# Substitutions in a minibinder against InaA

The target was the InaA protein from Pseudomonadaceae.

Target sequence: MNLVGSLDNAQDQNLQFERWWCAKGDWVEEPNQRRGGESGVQLVRESQSLPVYIKRQTGHLYRTLLHPFGRPTILRERAVYKALSSVGINTPKLIYSAARKHDGEWQALLVTEALEGYVDLETWYSQWHSEDFNALLIKELAIMLARLHCSGWQHGCCYPKHIFARATVDSFGTPQVEVALLDLEKSRKRWAARKAAEKDLAQLIKHRKNVPLEHLLLLKRLHLEYLSVLSLGDARNGQS

Starting minibinder: MLDHLSPAEQRRVMRHFRAFLAIGRRFGIEVDALQAEELIRILATFETEEQSERFVQGIYNTVEAIDRRENGERRRRN

Co-folded model of the target and the binder:
């Protein structure tokens, strides 16, 4: 029965890919064409399940020594999602990711659970939030970016539209803010953590849009403080 | 990642990893940290110098062939 099981598994995998590939939703990132390839992100809502982001790419490749003809960039992004999860960075839950060759062209999928109740920072600052919620946002974002940079990672596309936040209250009525990162296509592990931090923060400030500059300057100060604490903690653990 | 290998085996792995880095520099192919870990892991599976050399040479030959084809196409237009 191994041969029959193998054929069923291959058909199931192909059907699963096709189901996600053909799903329709609302554009979150409009199709962008590059060197004959295409990339886009849709939000798909189904009535009985959590909504998902579906990133679809065709012919969107990068070369490596092990894949000198190229491989889908989504596979690099998939590896980043897994790596950042392992260091405790809040990113969307990875549901499905695969690549296939169809009629001589690469097709690739990245399906992640949507960030229910989150809004990006442009939307956050277009709404009204109390000073307490804004202070929590800045604090939590500073901590998350410090963890990212302490681990040697650079986001690479650190814009307000790629940073998400959700305001909640706990069971005691205490305000809480959760933050998350999206769009990890340009994320890289760097040799120098300080350089990675400088680049991401400079990018966020330069492209701040409607985010108040004073909030980003406070973020930068808090980020430096948290980065220093985390680096000291790493030194003690290395000594142990 | 290399702790289970003898010092001689570790030196073989790192020597050939450096050869990969040189190939990347020669042909403009970036080797990031995740890719570097994968390359080292693959090199660590080999038992002999000859296995390592054959693998590295195979990659070089493939990358060189692609580069020659791409350069030939550009020169015909100039």
């Amino acid at each position: 029965m191994n041969l029959v099981g193998s054929l069923d598994n291959a058909q199931d995998q192909n059907l699963q890919f096709e189901r996600w590939w053909c799903a329709k939703g609302d554009w979150v990132e409009e199709p962008n064409q590059r060197r004959g390839g295409e990339s886009g992100v849709q939000l798909v809502r189904e009535s009985q399940s959590l909504p998902v982001y579906i990133k679809r790419q065709t012919g969107h490749l990068y070369r490596t020594l092990l894949h000198p003809f190229g491989r889908p960039t989504i596979l690099r992004e998939r590896a980043v999602y897994k790596a950042l999860s392992s260091v405790g960075i809040n990113t969307p839950k990875l549901i499905y990711s695969a690549a296939r060759k169809h009629d001589g062209e690469w097709q690739a999928l990245l399906v992640t659970e949507a960030l229910e109740g989150y809004v990006d920072l442009e939307t956050w600052y277009s709404q009204w939030h109390s000073e307490d919620f804004n202070a929590l946002l800045i604090k939590e974002l500073a901590i998350m970016l410090a963890r990212l940079h302490c681990s040697g990672w650079q986001h690479g596309c650190c814009y307000p539209k790629h940073i998400f936040a959700r305001a909640t209250v706990d069971s005691f009525g205490t305000p809480q803010v959760e933050v998350a990162l999206l769009d990890l296509e340009k994320s890289r592990k760097r040799w120098a953590a300080r350089k990675a931090a400088e680049k991401d923060l400079a990018q966020l400030i330069k492209h701040r849009k409607n985010v108040p500059l004073e909030h980003l300057l406070l973020l930068k100060r808090l980020h430096l403080e948290y980065l220093s604490v985390l680096s000291l903690g790493d030194a003690r653990n290395g000594q142990s | 990642m290399l702790d289970h290998l003898s010092p001689a085996e570790q030196r073989r792995v790192m020597r050939h990893f450096r050869a990969f880095l040189a190939i990347g520099r020669r042909f403009g192919i970036e080797v990031d940290a995740l890719q570097a870990e994968e390359l080292i892991r693959i090199l660590a599976t080999f038992e002999t110098e000859e296995q390592s050399e054959r693998f590295v040479q195979g990659i070089y030959n493939t990358v060189e062939a692609i580069d020659r084809r791409e350069n030939g196409e550009r020169r015909r237009r100039n």

All structures and effects described here were predicted by computer, and none was measured in a laboratory.

## Gln35Glu + Val63Phe

Gln35Glu + Val63Phe gave a better predicted binder. In binder helix 2, Gln35 had rested against target Thr64, whereas Glu35 hydrogen-bonded to the backbone of target Leu65 and Leu66. In helix 3, Val63 had touched target Pro68, and the larger Phe63 also reached target Arg63 and Leu65. Binder Glu30 gained a salt bridge to target Arg190. Either substitution could have helped, and both were kept.

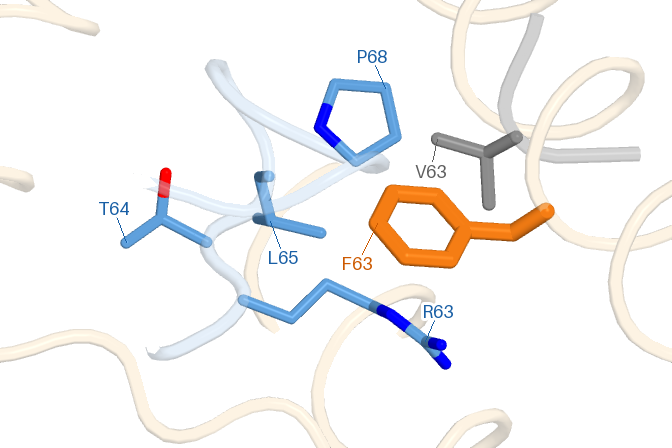
Val63Phe beside target Arg63, Thr64, Leu65 and Pro68, with the old side chain gray, the new one orange and target residues blue. Dashes in these pictures mark polar contacts in a single prediction; only those that persist from model to model count as bonds in the text.

## Ile29Glu + Glu35Tyr

Ile29Glu + Glu35Tyr was predicted to diminish binding sharply, leaving no reliable pose. Binder loop residue Ile29 had lain against target Arg63, Thr64 and Leu65. Glutamate may have put a charge into that packing, while tyrosine removed the carboxylate that had bonded to the target backbone.

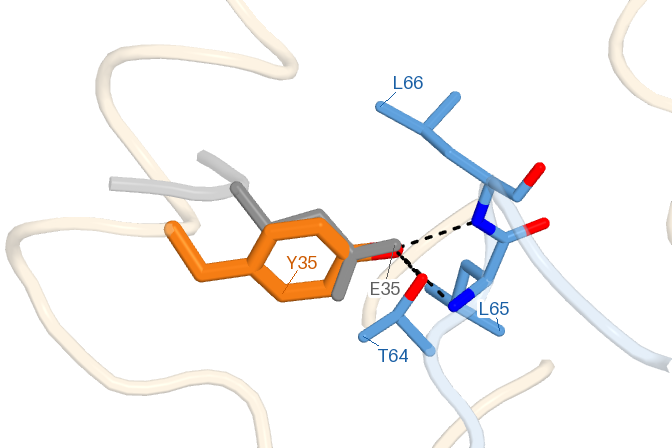
Glu35Tyr near target Thr64, Leu65 and Leu66.

## Leu39Val + Ile59Tyr + Phe63Thr

Leu39Val + Ile59Tyr + Phe63Thr made a far poorer predicted binder, with an uncertain pose. Binder Leu39 had contacted target Leu66, Ile59 had grazed Leu65 and Leu66, and Phe63 had covered Leu65 and Pro68. Shrinking two side chains and enlarging another plausibly spoiled the fit around these nonpolar target residues.

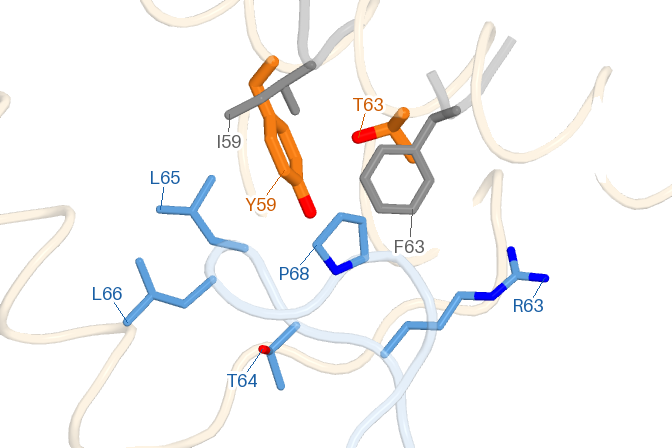
Phe63Thr and Ile59Tyr near target Leu65, Leu66 and Pro68.

## Gly24Met + Ile29Val + Glu70Asp

Gly24Met + Ile29Val + Glu70Asp was predicted to be very damaging, and the binder could not be placed reliably. Methionine added bulk in helix 1, where Gly24 had skimmed target Leu65. The other substitutions shortened binder Ile29 and Glu70, perhaps loosening the former's packing and the latter's salt bridge to target Arg63.

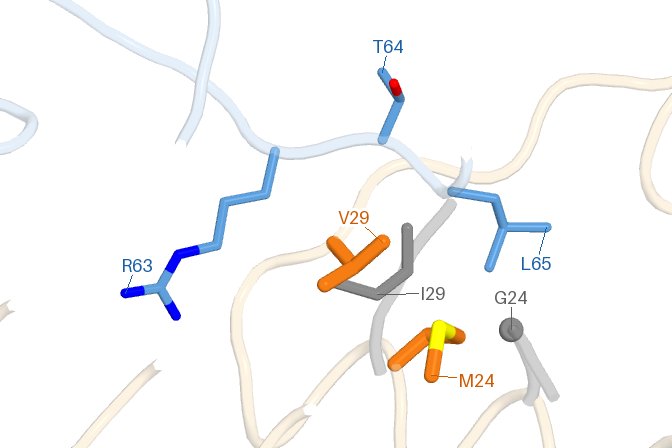
Ile29Val and Gly24Met near target Arg63, Thr64 and Leu65.

## Glu38Phe + Ile42Met

With Glu38Phe + Ile42Met, predicted binding diminished greatly and no dependable pose emerged. Both original helix 2 residues had leaned on target Leu66. Nonpolar replacements might seem suited to a leucine, but their shapes may not have fitted.

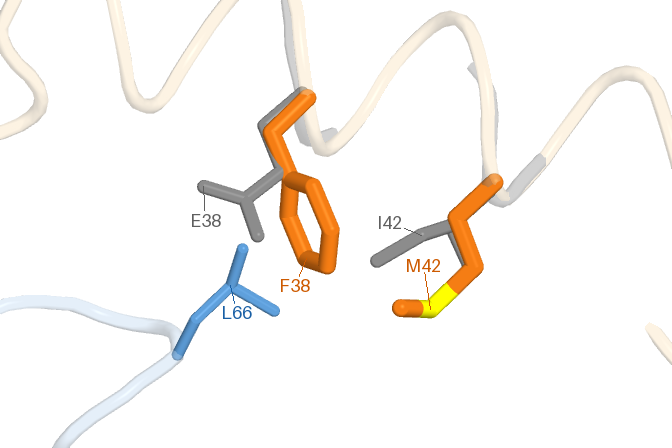
Glu38Phe and Ile42Met beside target Leu66, with the variant laid onto the earlier design's pose.

## Phe20Arg + Gly24Ile + Ile66Met

Phe20Arg + Gly24Ile + Ile66Met produced a much poorer predicted binder, without a trustworthy pose. Binder Phe20 and, marginally, Gly24 had met target Leu65, while Ile66 had met target Pro68 and Phe69. Charge and extra bulk beside Leu65 were plausible causes, though the methionine could not be excluded.

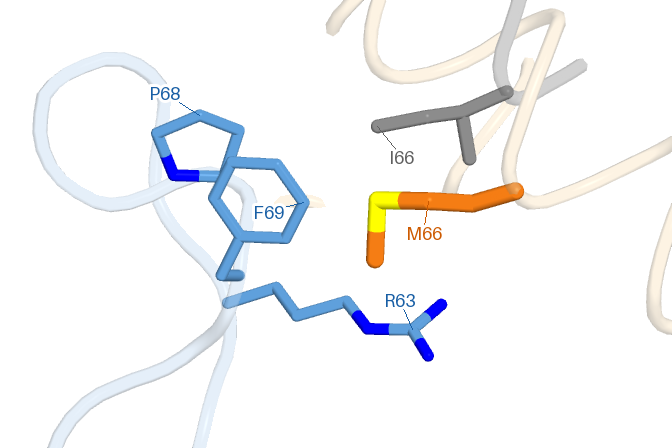
Ile66Met near target Arg63, Pro68 and Phe69.

## Gly24Ser + Ala33Val

Gly24Ser + Ala33Val was predicted to boost binding. Binder Ser24 settled against target Leu65, which glycine had only brushed. In helix 2, Val33 extended alanine's contact with target Lys189 to Arg190 and Trp191. These modest enlargements may have filled spare room, and both joined the best design so far.

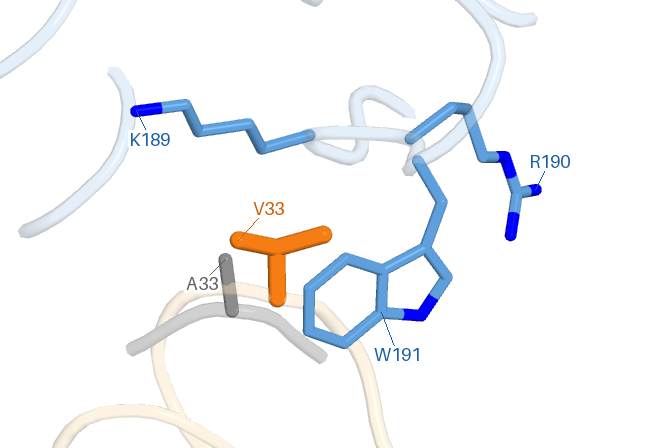
Ala33Val beside target Lys189, Arg190 and Trp191.

## Val33Tyr + Glu70Thr

Val33Tyr + Glu70Thr was a poorer predicted binder. Despite its size, binder Tyr33 retained only target Lys189 among valine's partners. Thr70, short and neutral, lost the salt bridge to target Arg63. Binder Ile23, Ala36 and Thr62 also lost contacts, suggesting a wider loosening.

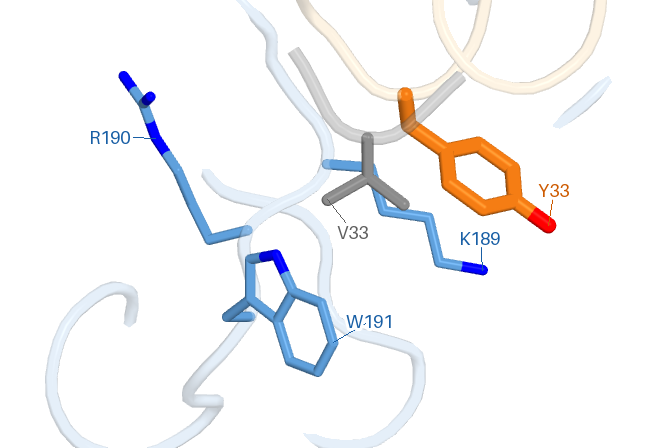
Val33Tyr near target Lys189, Arg190 and Trp191.

## Ile29Ala + Glu30Pro + Glu37Asp

Ile29Ala + Glu30Pro + Glu37Asp was predicted to be severely damaging and left the pose unresolved. Alanine removed most of the binder side chain facing target Arg63, Thr64 and Leu65. Proline could not replace Glu30's salt bridges to target Arg188 and Arg190. Binder Glu37 had only grazed target Lys189, so the loop changes seemed likelier causes.

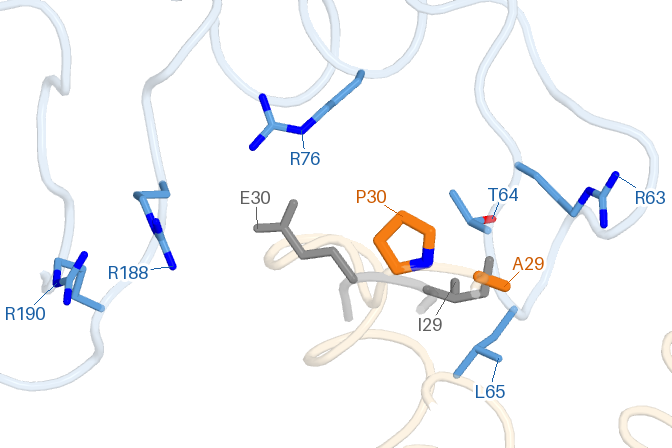
Ile29Ala and Glu30Pro near target Arg63, Thr64, Leu65, Arg188 and Arg190.

## Val33Ala + Glu38Gln

Val33Ala + Glu38Gln was predicted to diminish binding. Binder Ala33 made a backbone hydrogen bond with target Lys189 and still touched Trp191, but lost Arg190. Gln38 kept its contact with target Leu66, while binder Glu35 left target Thr64. Reduced packing or the lost charge could have been responsible.

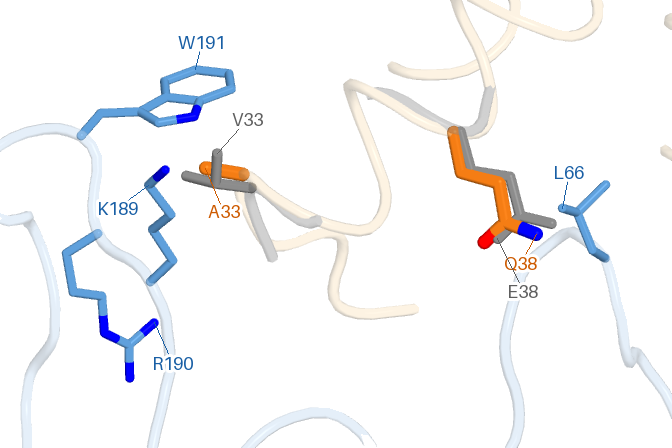
Val33Ala and Glu38Gln near target Leu66, Lys189, Arg190 and Trp191.

## Glu30Asp + Leu34Met + Gln57Arg

Glu30Asp + Leu34Met + Gln57Arg was predicted to be advantageous. Binder Asp30 preserved the salt bridges to target Arg188 and Arg190. In helix 2, the longer, flexible Met34 kept leucine's contact with target Trp153 and added Ala79. Position 57 in helix 3 had no consistent target partner before or after.

Elsewhere, binder Asp32 gained a hydrogen bond to the target Lys189 backbone and Phe55 met target Leu66, although Glu35 left Thr64. No substitution could be credited alone, and all three were carried forward.

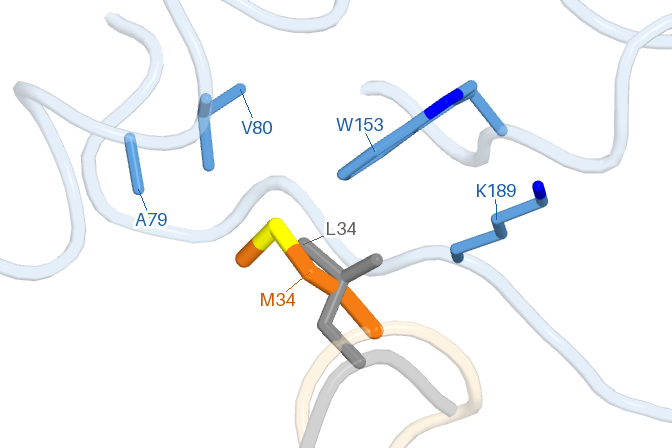
Leu34Met near target Ala79, Val80, Trp153 and Lys189.

## Asp30Asn + Glu70Asp

Asp30Asn + Glu70Asp yielded a poorer predicted binder than the best design so far. Neutral Asn30 lost target Arg188 and Arg190, and Asp70, apparently too short, lost target Arg63. Binder Asp32 and Val33 also gave up their hydrogen bonds to target Lys189. A new salt bridge from binder Glu37 to that lysine evidently did not compensate.

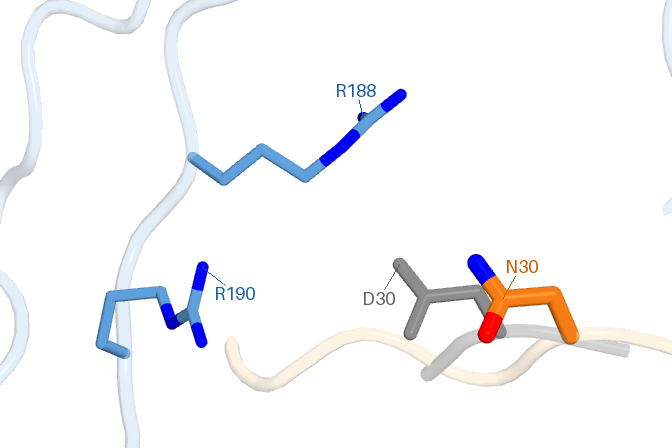
Asp30Asn near target Arg188 and Arg190.

## Asp32Leu + Leu39Lys

Asp32Leu + Leu39Lys was predicted to diminish binding steeply, with no credible pose. Binder loop residue Asp32 had touched target Arg188 and bonded to the Lys189 backbone, a bond that leucine's side chain could not make. Lys39 introduced a charge where leucine had nestled against target Leu65 and Leu66, probably another cost.

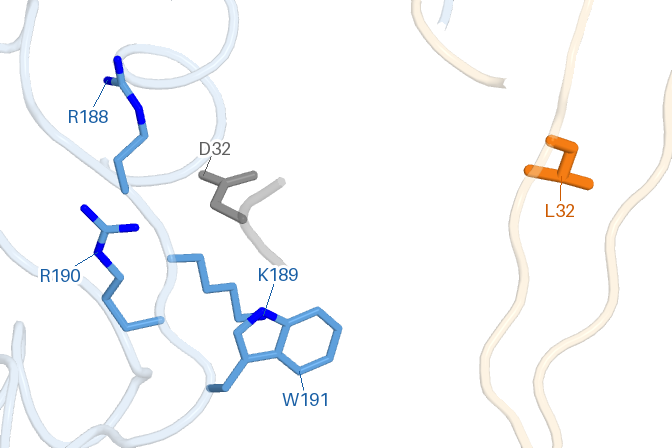
Asp32Leu near target Arg188, Lys189, Arg190 and Trp191, with the variant laid onto the earlier design's pose.

## Ala36Asp + Ile66Leu

Ala36Asp + Ile66Leu was predicted to be damaging. In binder helix 2, Asp36 packed against and hydrogen-bonded to target Trp191, which alanine had hardly reached. The binder's new Leu66 retained target Pro68 and Phe69. These local contacts did not explain the decline, but binder Val31, Met34 and Phe55 lost their packing with target Leu65, Ala79 and Leu66, respectively.

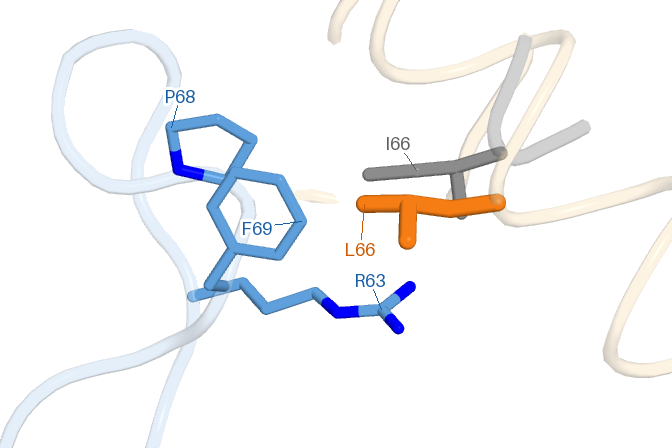
Ile66Leu near target Arg63, Pro68 and Phe69.

## Val33Trp + Phe63Trp + Ile66Met

Val33Trp + Phe63Trp + Ile66Met gave a poorer predicted binder, and the pose moved. Binder Trp33 traded target Lys189, Arg190 and Trp191 for Ala79 and Trp153. Trp63 added target Arg63 and a hydrogen bond to the Leu65 backbone, while Met66 kept Pro68 and Phe69. However, binder Ile23 and Ser24 lost target Leu65, and Asp30 lost Arg190. The bulky rings may have displaced the binder.

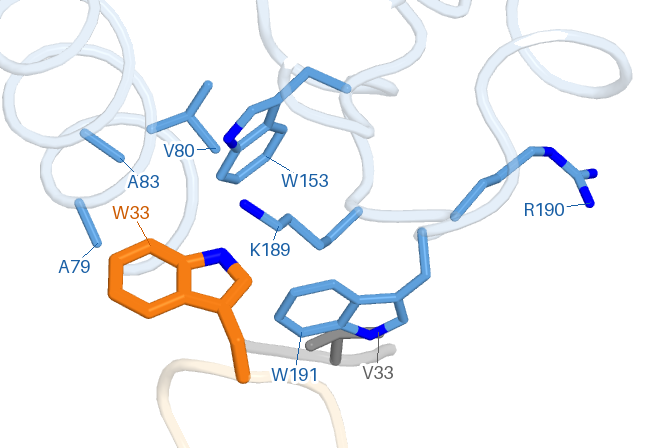
Val33Trp near target Ala79, Trp153, Lys189, Arg190 and Trp191.

## Asp32Leu + Phe55Tyr

Asp32Leu + Phe55Tyr was a far poorer predicted binder. Leu32 abandoned target Arg188 and Lys189 for Arg76, and Tyr55, with its added hydroxyl, scarcely reached target Leu66. Binder Ser24 lost target Leu65, Asp30 lost Arg190, and Val33 lost its backbone bond to Lys189. Asp32 may have steadied this loop, though Asp32Leu was never tested alone.

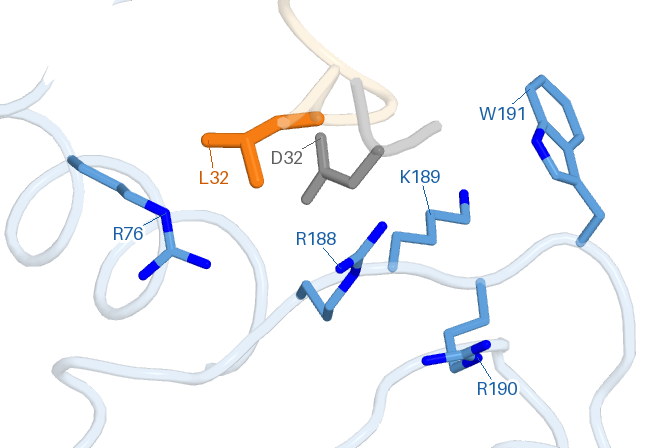
Asp32Leu near target Arg76, Arg188, Lys189 and Arg190.

## Ser24Phe + Ile29Arg + Phe63Lys

Ser24Phe + Ile29Arg + Phe63Lys was predicted to be highly damaging. Binder Phe24 still met target Leu65, but Arg29 only skimmed Arg63 and Leu65, and Lys63 lost Pro68. Binder Asp30 lost both salt bridges. The new positive charges probably suited neither the nonpolar patch nor nearby target Arg63.

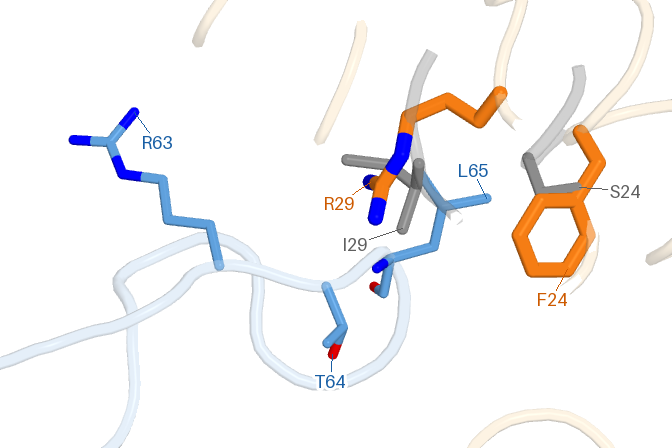
Ile29Arg and Ser24Phe near target Arg63, Thr64 and Leu65, with the old binder laid onto the new pose.

## Gly24Ser + Glu30Asp + Ala33Val + Leu34Met + Gln35Glu + Gln57Arg + Val63Phe

Together, these substitutions made the best design overall, a far better predicted binder than the starting one, with a confidently modelled interface.

Final minibinder: MLDHLSPAEQRRVMRHFRAFLAISRRFGIDVDVMEAEELIRILATFETEEQSERFVRGIYNTFEAIDRRENGERRRRN

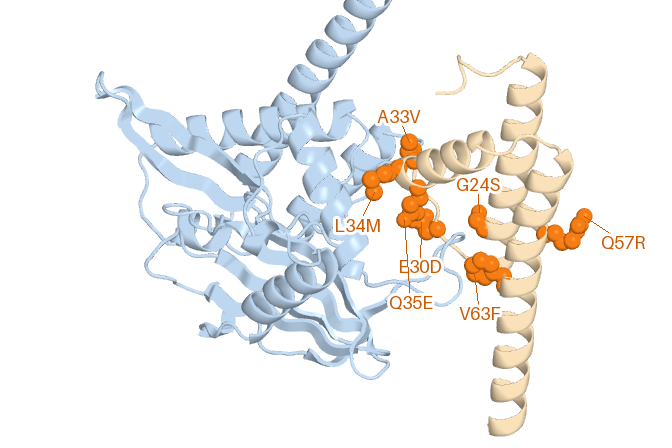
The final complex, with the target pale blue, the binder pale orange and the substituted side chains shown as orange spheres.

The predictions favored a mostly nonpolar cradle for the target's Leu65, Leu66, Pro68 and Phe69 loop. Binder Phe20, Ile23, Ile29, Val31 and the small Ser24 surrounded Leu65. Leu39, Ile42, Phe55 and Glu38 met Leu66, while Thr62, Phe63 and Ile66 covered Pro68. Nearby, compact Val33 suited target Lys189, Arg190 and Trp191, and flexible Met34 reached Ala79 and Trp153.

Acidic binder residues were favored opposite the target's arginines: Asp30 for Arg188 and Arg190, Asp32 beside Arg188 and the Lys189 backbone, Glu35 for Arg76 in the final model, and the long Glu70 for Arg63.

Because substitutions came in groups, individual preferences remained inferences. Overall, the predictions argued against adding charge to the nonpolar cradle, replacing Ile29, putting bulky residues at binder positions 24 or 33, removing those acidic groups, or shortening Glu70.